# Substitutions in a nanobody against a Nitrososphaerota solute-binding protein

The target is a solute-binding protein family 3/N-terminal domain-containing protein from Nitrososphaerota.

Target sequence, possibly a single domain: MGIASAAEYIDFFVNLNMGENVPLISFVNNEKMVLKQKLENKNIPKEPLKKGIEILEQLAKEISEMGQDKVIEKYQK

Starting nanobody, numbered sequentially along the chain: QLQLVESGGGLVQAGGSMRLSCAASRNISDLYMGWHRQAPGKQRELVAKIYDDLTLYADSVKGRFTISRDNTKNTVYLQMNSLKVEDTAVYYCAAEEKGKREAYWGQGTQVTVSS

This is the structural model for those sequences.
Amino acid sequence: MGIASAAEYIDFFVNLNMGENVPLISFVNNEKMVLKQKLENKNIPKEPLKKGIEILEQLAKEISEMGQDKVIEKYQK
Amino acid sequence: QLQLVESGGGLVQAGGSMRLSCAASRNISDLYMGWHRQAPGKQRELVAKIYDDLTLYADSVKGRFTISRDNTKNTVYLQMNSLKVEDTAVYYCAAEEKGKREAYWGQGTQVTVSS
């Protein structure tokens, strides 16, 4: 729940994927699944989870439209 | 500095489950924590990483393995389900400080999946 922006997700991915070859879309889809599962837990505030899901869905769409490299460039500046 | 101790490895039949633990000697809440594995004759490869609530998985384990952490116990877990013979390896816990590429490694724990 500490992630509030697409740039934060991209920074996390780039730093953890350094030296690795995990596709960005695989990370995005996994994180979306994790947040959706957390929505079923009534002990967790829902609005940060819903915001995270919206960000991840936007990232998935952008990856589909312009590819992983362009999305990373867009958010890393 | 930081010491990491893995436990929970062993022998398991294919299709089975196993949970690995990694106990850290200090607080891990600000650390990137992860699991890597090395099979005989192969390079060490990423299995999973976690920072805060964010996770990264190798494609070969996605949907079968789950990384989690308990910051109150300074411990990271790897739940491994639907194990395959190909998952046989020594599994290593790793920790990295944000902004640094220096990693701390545990001694490793052997996981052997028999058919």
């Amino acid at each position: 729940m500490g992630i509030a922006s697409a740039a934060e997700y991209i920074d996390f991915f780039v730093n953890l994927n350094m030296g690795e070859n995990v596709p960005l879309i695989s990370f995005v889809n996994n994180e979306k699944m994790v947040l959706k599962q957390k929505l079923e837990n009534k002990n967790i505030p829902k609005e940060p989870l819903k915001k995270g899901i919206e960000i991840l869905e936007q990232l998935a769409k952008e990856i589909s439209e312009m590819g992983q490299d362009k999305v990373i460039e867009k958010y890393q500046k | 500095q930081l010491q990491l101790v893995e436990s929970g490895g062993g022998l398991v039949q294919a299709g089975g489950s196993m949970r690995l633990s990694c106990a850290a000697s200090r607080n891990i809440s600000d650390l990137y924590m992860g699991w890597h594995r090395q099979a005989p004759g192969k390079q060490r490869e990423l299995v999973a990483k976690i920072y805060d609530d964010l996770t990264l998985y190798a494609d070969s384990v996605k949907g079968r393995f789950t990384i989690s952490r308990d910051n109150t116990k300074n411990t990271v877990y790897l739940q491994m389900n639907s194990l395959k013979v190909e998952d046989t390896a020594v599994y290593y816990c790793a920790a990295e400080e944000k902004g640094k590429r220096e990693a701390y490694w545990g001694q490793g724990t052997q996981v052997t999946v028999s058919s």

All structures and binding effects described here are computed rather than measured.

## 1. D52Y/L54G

Should D52Y/L54G be adopted, the target is predicted to be held more weakly. In the starting nanobody, our first working design, Asp52 of CDR2 hydrogen-bonds to the backbone of target Gly2, while Leu54 rests against target Ile3, Tyr9, Phe12 and Glu31. The variant cannot be placed reliably, but glycine plausibly leaves that largely hydrophobic patch uncovered.

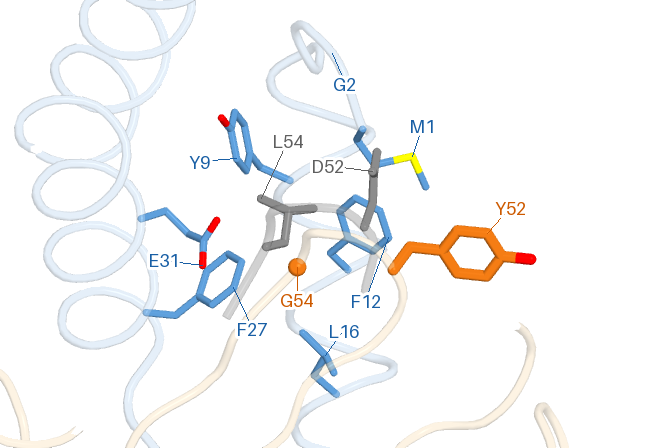
D52Y/L54G near target Gly2, Tyr9, Phe12 and Glu31, with old side chains gray, new ones orange and target residues blue. Only one of the repeated predictions is pictured each time, with dashes for its possible hydrogen bonds; the text counts only contacts that most of the models share.

## 2. K49L/L54I

The K49L/L54I variant is expected to bind worse. Binder Lys49, which lies against target Leu16, loses its charge, while isoleucine moves the branch of side chain 54 closer to the backbone. No dependable complex emerges to show which change matters.

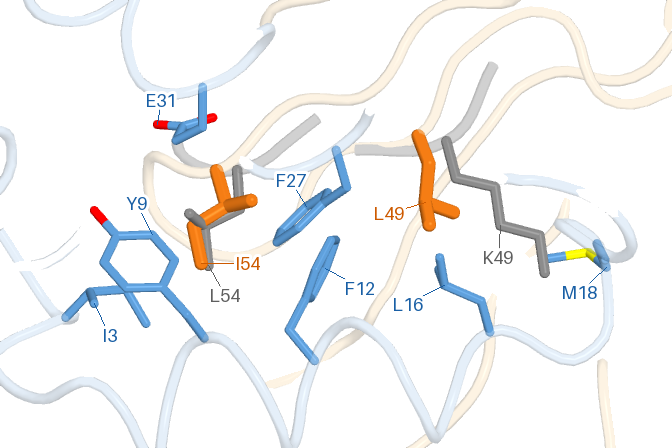
K49L/L54I with target Ile3, Tyr9, Phe12, Leu16 and Glu31.

## 3. K49M/K98R

If K49M/K98R is introduced, predicted binding weakens. Methionine could in principle preserve binder Lys49's contact with target Leu16, and arginine keeps the charge of CDR3 Lys98, which only grazes target Asp11. The missing amino group at 49 is therefore a suspect, although the new geometry is uncertain.

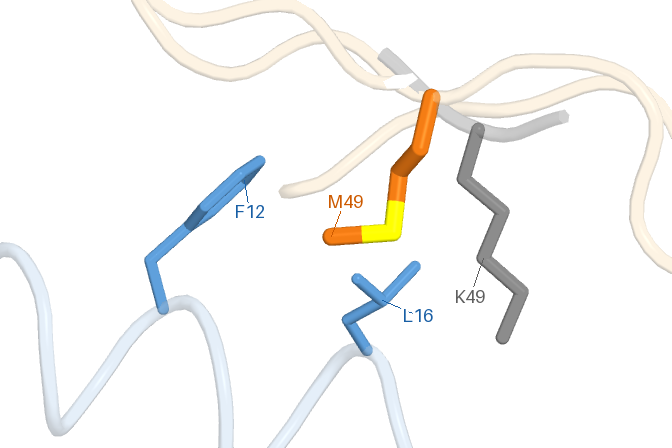
K49M beside target Phe12 and Leu16.

## 4. K49Y/D53E

For K49Y/D53E, the prediction is unfavorable. Binder Asp53 forms a salt bridge with target Lys38, and glutamate retains the charge needed for it. A bulky ring at binder position 49 seems the more disruptive change, but there is no trustworthy model to confirm this.

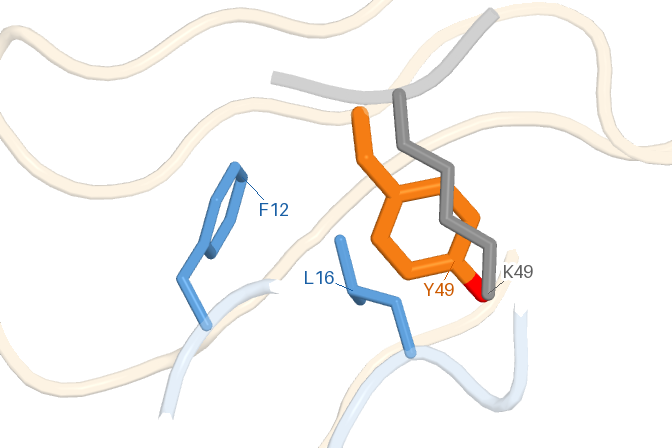
K49Y beside target Phe12 and Leu16.

## 5. K49I/D53W

Should K49I/D53W be adopted, a weaker hold on the target is expected. Both binder positions become hydrophobic, and tryptophan cannot make the salt bridge to target Lys38. Where this variant would sit is unresolved.

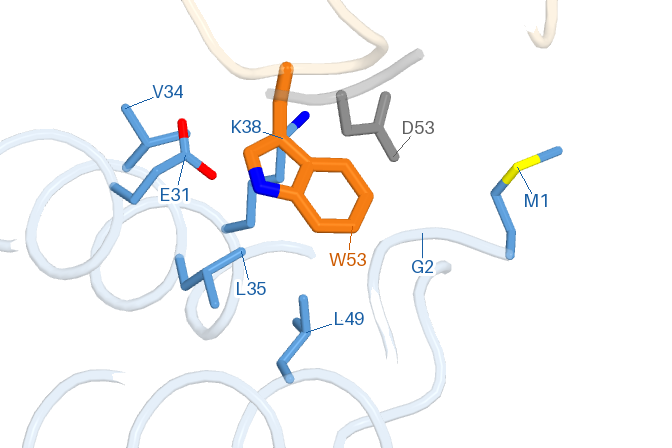
D53W with target Glu31, Val34, Leu35 and Lys38.

## 6. L54I/T55K

The L54I/T55K variant is predicted to bind about equally well and is not kept. Binder Ile54 trades target Tyr9 for Leu16 and Phe27, while Lys55 gives up the hydrogen bonds that Thr55 makes to target Glu31. The binder also loses the contacts of its Tyr32 with target Phe12 and its Asp52 with target Gly2.

In exchange, target Glu20 gains a hydrogen bond from binder His36 and a salt bridge with binder Lys49, so gains and losses may cancel. Tolerance of Ile54 here casts suspicion on K49L in variant 2.

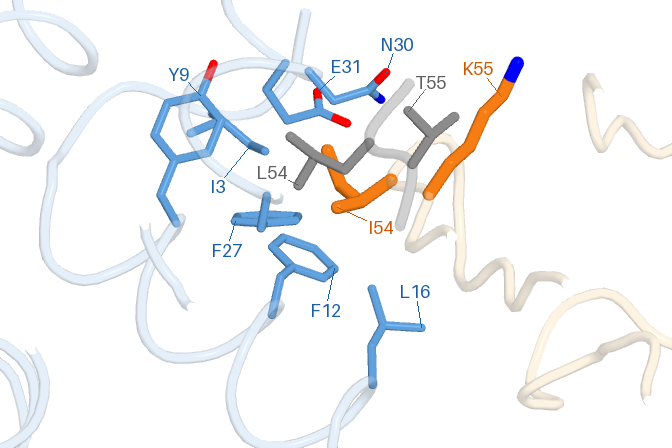
L54I/T55K with target Tyr9, Phe12, Leu16, Phe27 and Glu31.

## 7. K49I/I50T

If K49I/I50T is introduced, binding is expected to weaken. Binder Ile50 only brushes target Phe12, so threonine might act through the nanobody's own fold. The variant has no convincing placement, and once again a poorer result accompanies the removal of binder Lys49.

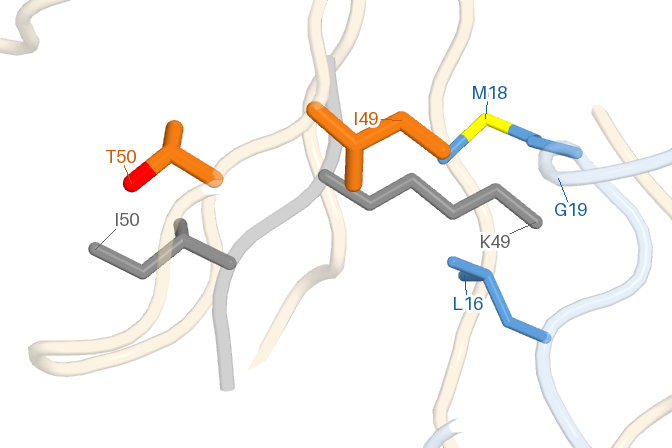
K49I/I50T near target Leu16, Met18 and Gly19.

## 8. D52L/L54M

For D52L/L54M, the prediction is strongly favorable, and this becomes the working design. Binder Leu52 loses the hydrogen bond to target Gly2 and finds no lasting partner. Binder Met54 keeps target Tyr9, Phe12 and Glu31 but releases Ile3.

These local changes hardly explain the gain, but the whole nanobody also shifts. Its framework His36 now hydrogen-bonds to the backbone of target Leu16 and nestles against Leu16 and Met18, while binder Leu46 leaves target Glu20 and binder Thr55 loses its hydrogen bonds to target Glu31. A flexible methionine, the release of the Gly2 bond, or both may permit this new seating.

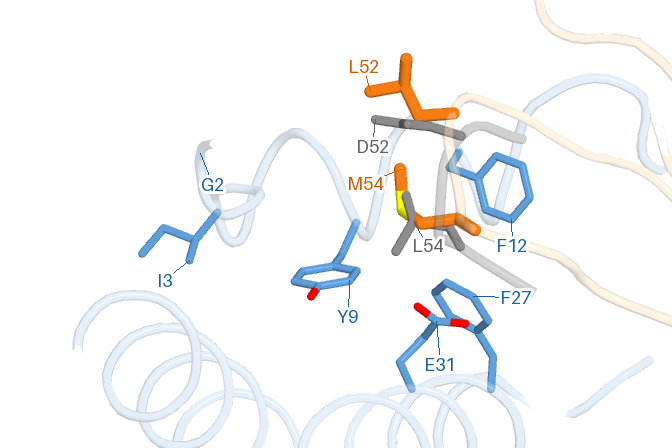
D52L/L54M with target Gly2, Ile3, Tyr9, Phe12 and Glu31.

## 9. K49H/Y57I

Should K49H/Y57I be adopted, the target is predicted to be held far more weakly. In the working design, binder Lys49 now hydrogen-bonds to target Asn17 and to the backbone of Phe12, Phe13 and Asn15, while lying along both phenylalanines. Histidine is probably too short and rigid to do the same. Binder Tyr57 only skims target Val22, but without a reliable complex its replacement cannot be dismissed.

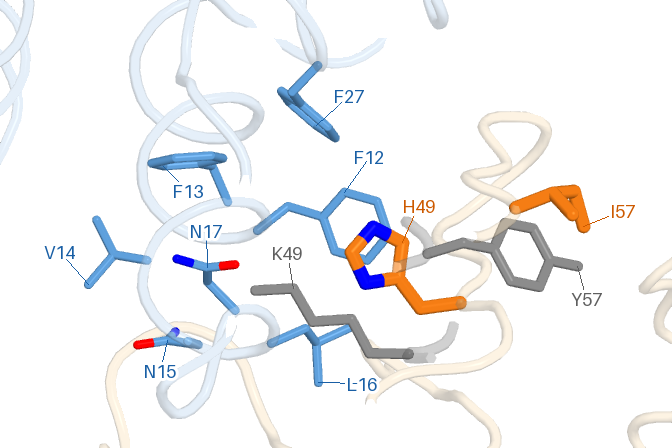
K49H/Y57I with target Phe12 through Asn17 and Phe27.

## 10. K49H/A95R

The K49H/A95R variant is expected to bind far worse. It removes the same lysine and puts a large cation at CDR3 position 95, where alanine has only marginal contact with target Leu16. Either could be costly, and no clear binding arrangement is found.

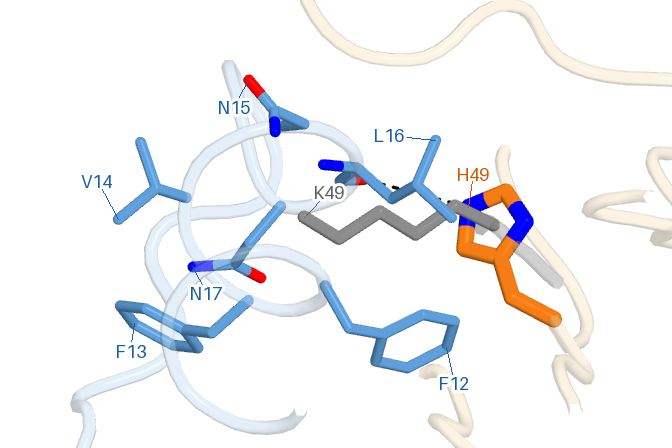
K49H beside target Phe12 through Asn17.

## 11. A95R/A103V

If A95R/A103V is introduced, predicted binding weakens sharply. Both binder alanines sit at the edge of target Leu16, and neither replacement makes a lasting target contact. The nanobody shifts, breaking the contacts of its His36 with target Leu16 and the hydrogen bond from its Tyr32 to target Asp11. New contacts from binder Lys49, Thr55 and Lys98 apparently fail to compensate. Added bulk in CDR3 may be what unseats it.

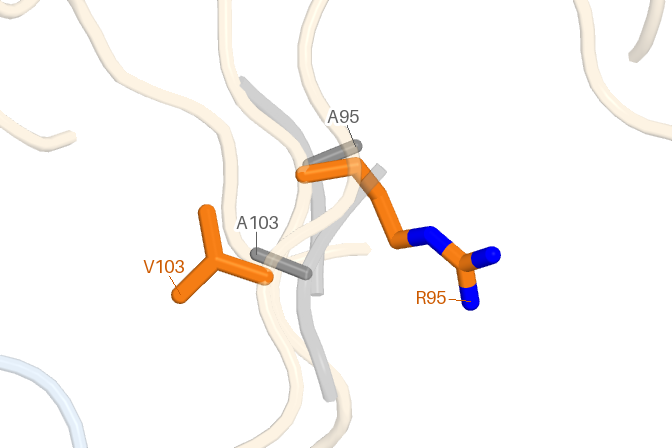
A95R/A103V, with the old binder overlaid on the new pose and no target residue close enough to draw.

## 12. M54L/E102D

For M54L/E102D, the prediction is strongly unfavorable. Binder Leu54 regains target Ile3 and binder Leu46 returns to target Glu20, while binder His36 loses target Leu16 and Met18. This reverses much of variant 8. Neither acid at binder position 102 engages the target steadily, which suggests that Met54 supports the favored seating.

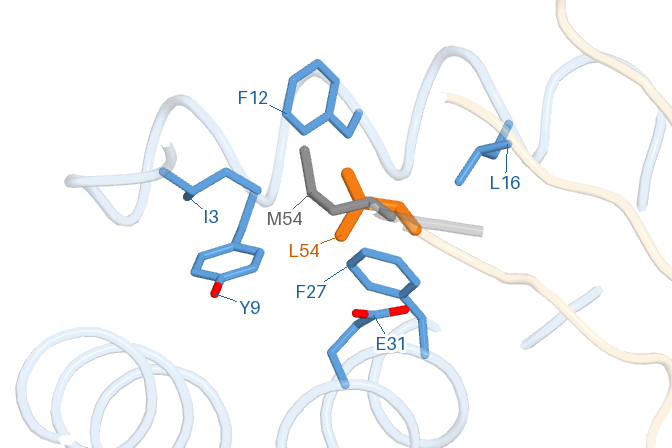
M54L with target Ile3, Tyr9, Phe12 and Glu31.

## 13. D53E/E96Q

Should D53E/E96Q be adopted, a tighter hold is predicted, so both substitutions enter the working design. Binder Glu53 preserves the salt bridge with target Lys38. In CDR3, Gln96 keeps glutamate's contacts with target Asn15 and Leu16, including the bond to the Leu16 backbone, and adds a hydrogen bond to Asn15. An amide can donate as well as accept hydrogen bonds, which may suit this loop, though the longer acid at 53 could also contribute.

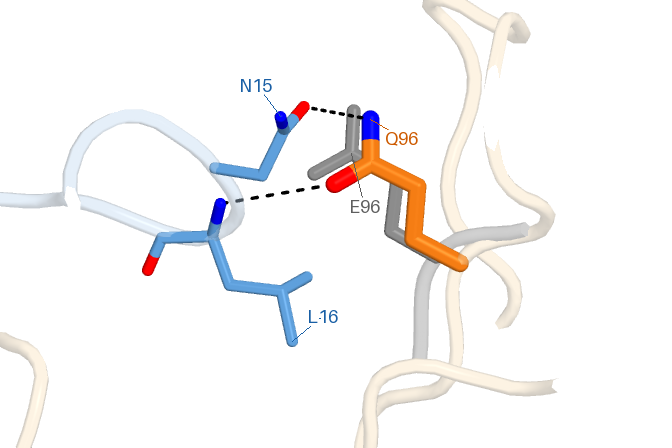
E96Q beside target Asn15 and Leu16.

## 14. M54L/K100G

The M54L/K100G variant is expected to bind worse. Binder Met54 now touches target Ala4, Tyr9 and Phe12, and leucine fails to keep Ala4. Glycine removes binder Lys100's glancing contact with target Asn15 and may loosen CDR3. The binder also loses its Glu53 salt bridge and the bond from its Gln96 to target Asn15, so the cost may arise away from the substituted sites.

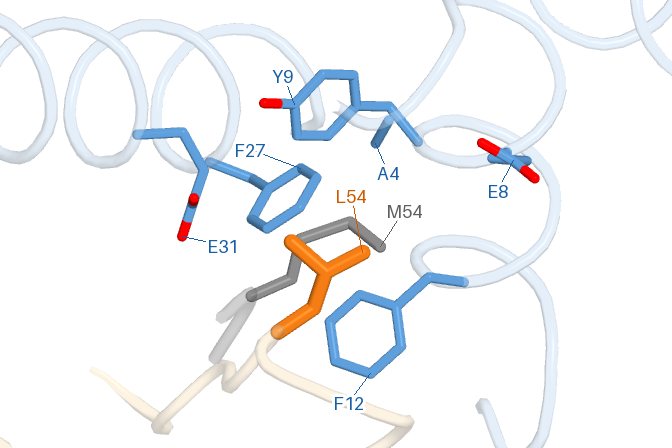
M54L with target Ala4, Tyr9 and Phe12.

## 15. Y51L/L56F

If Y51L/L56F is introduced, binding is predicted to weaken greatly. Binder Tyr51 leans on target Phe12, and binder Leu56 fits among target Phe12, Phe13, Val22 and Phe27. No credible complex results. Removing one ring and adding another may spoil the fit, even though both replacements are hydrophobic.

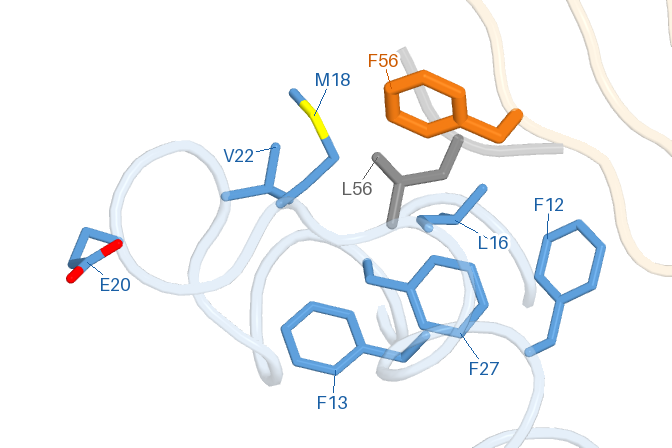
L56F with target Phe12, Phe13, Val22 and Phe27.

## 16. K49T/L56F

For K49T/L56F, the computed effect is strongly unfavorable. Binder Thr49 touches target Phe12 and Leu16 but makes none of lysine's hydrogen bonds, while binder Phe56 exchanges target Phe13 for Leu16 and Asn30. The nanobody moves, and its framework loses contacts from His36 to target Leu16 and from Arg44 and Leu46 to target Met18. The ring's wider reach seems a poor trade for these anchors.

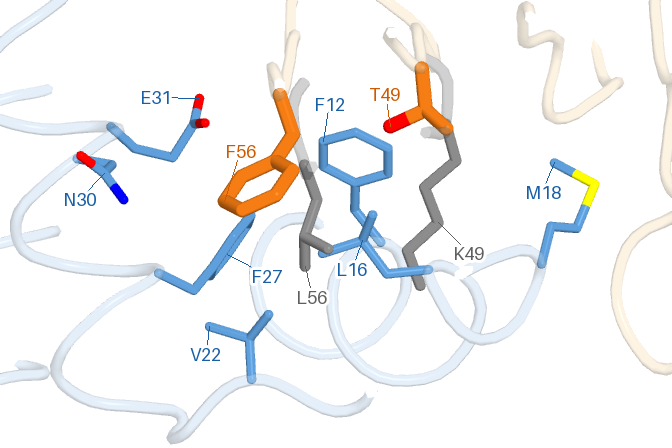
K49T/L56F with target Phe12, Leu16, Met18, Phe27 and Asn30.

## 17. G34L/T55N

Should G34L/T55N be adopted, the modelled hold on the target weakens. Leu34 in CDR1 reaches target Leu16, and binder Asn55 gains a backbone hydrogen bond to target Glu31. However, binder Tyr32 and His36 stop resting on Leu16, binder Leu56 loses target Val22, and binder Asp59 approaches the like-charged target Glu20. The new leucine may simply displace existing partners.

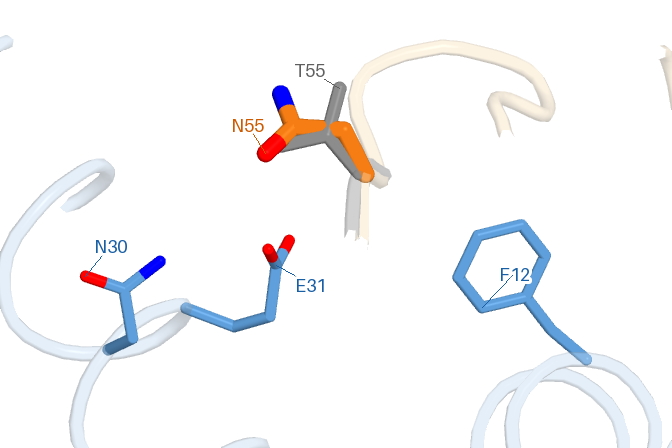
T55N near target Phe12, Asn30 and Glu31.

## 18. A58P/A94M

The A58P/A94M variant is predicted to bind worse. Where the alanines make little contact, binder Pro58 meets target Glu20 and binder Met94 meets target Leu16. Again binder Tyr32 and His36 lose their nonpolar contact with Leu16, which suggests crowding. Binder Lys49 also lifts off target Phe13, and binder Glu45 nears target Glu20, where the two acids may repel.

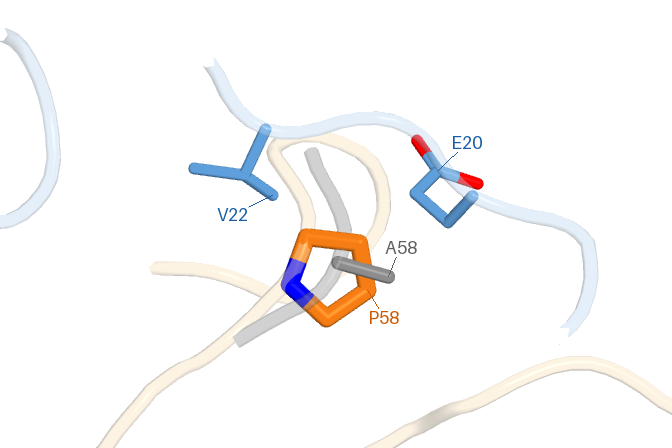
A58P beside target Glu20 and Val22.

## 19. M54K/Q96M

If M54K/Q96M is introduced, expected binding falls steeply. Lysine brings a charge to the position facing target Ala4, Tyr9 and Phe12, while methionine lacks the amide that binder Gln96 offers to target Asn15 and Leu16. Both look chemically mismatched, though the complex is too uncertain to inspect.

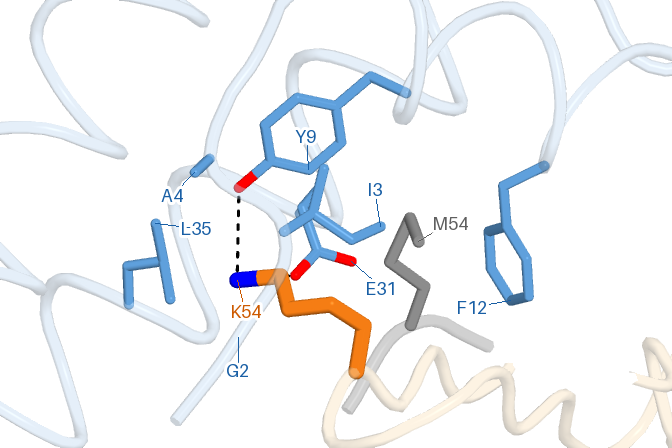
M54K with target Ala4, Tyr9, Phe12 and Glu31.

## What the predictions favor

The best design is variant 13, carrying D52L/D53E/L54M/E96Q. It is predicted to bind far better than the start, with moderate confidence in the modelled interface.

Final sequence: QLQLVESGGGLVQAGGSMRLSCAASRNISDLYMGWHRQAPGKQRELVAKIYLEMTLYADSVKGRFTISRDNTKNTVYLQMNSLKVEDTAVYYCAAQEKGKREAYWGQGTQVTVSS

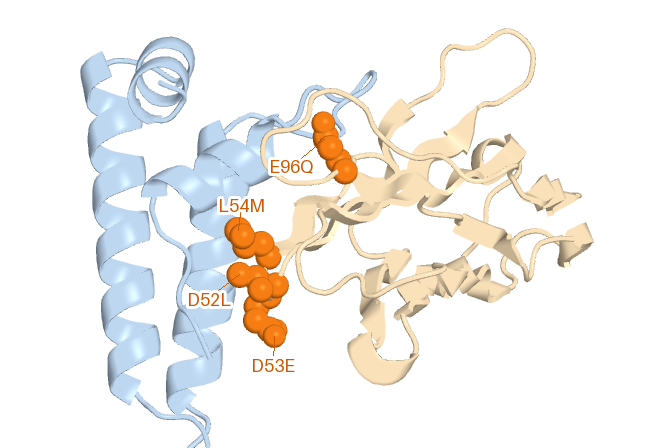
The final complex, with the target pale blue, the binder pale orange and side chains that differ from the start as orange spheres.

The predictions favor a binder that covers target Phe12 and its hydrophobic neighbors while hydrogen-bonding to the loop from Asn15 to Met18. Because substitutions come in pairs, preferences at single positions remain inferences.

In the binder's CDR2, they favor lysine at 49 to reach the target backbone, flexible methionine at 54, and Tyr51 and Leu56 against Phe12. An acid at 53 pairs with target Lys38. In CDR3, Gln96 offers an amide to the target loop, and Lys98 pairs with target Glu8. Binder Tyr32 and His36 combine hydrogen bonding with close contact around target Leu16, while framework Arg44, Leu46 and Trp105 hold target Met18.

The predictions disfavor replacing binder Lys49 or Met54, enlarging Leu56 to phenylalanine, and bringing acids near target Glu20. They also disfavor added bulk at binder positions 34, 94, 95 and 103, around target Leu16, where larger side chains tend to come at the expense of existing contacts.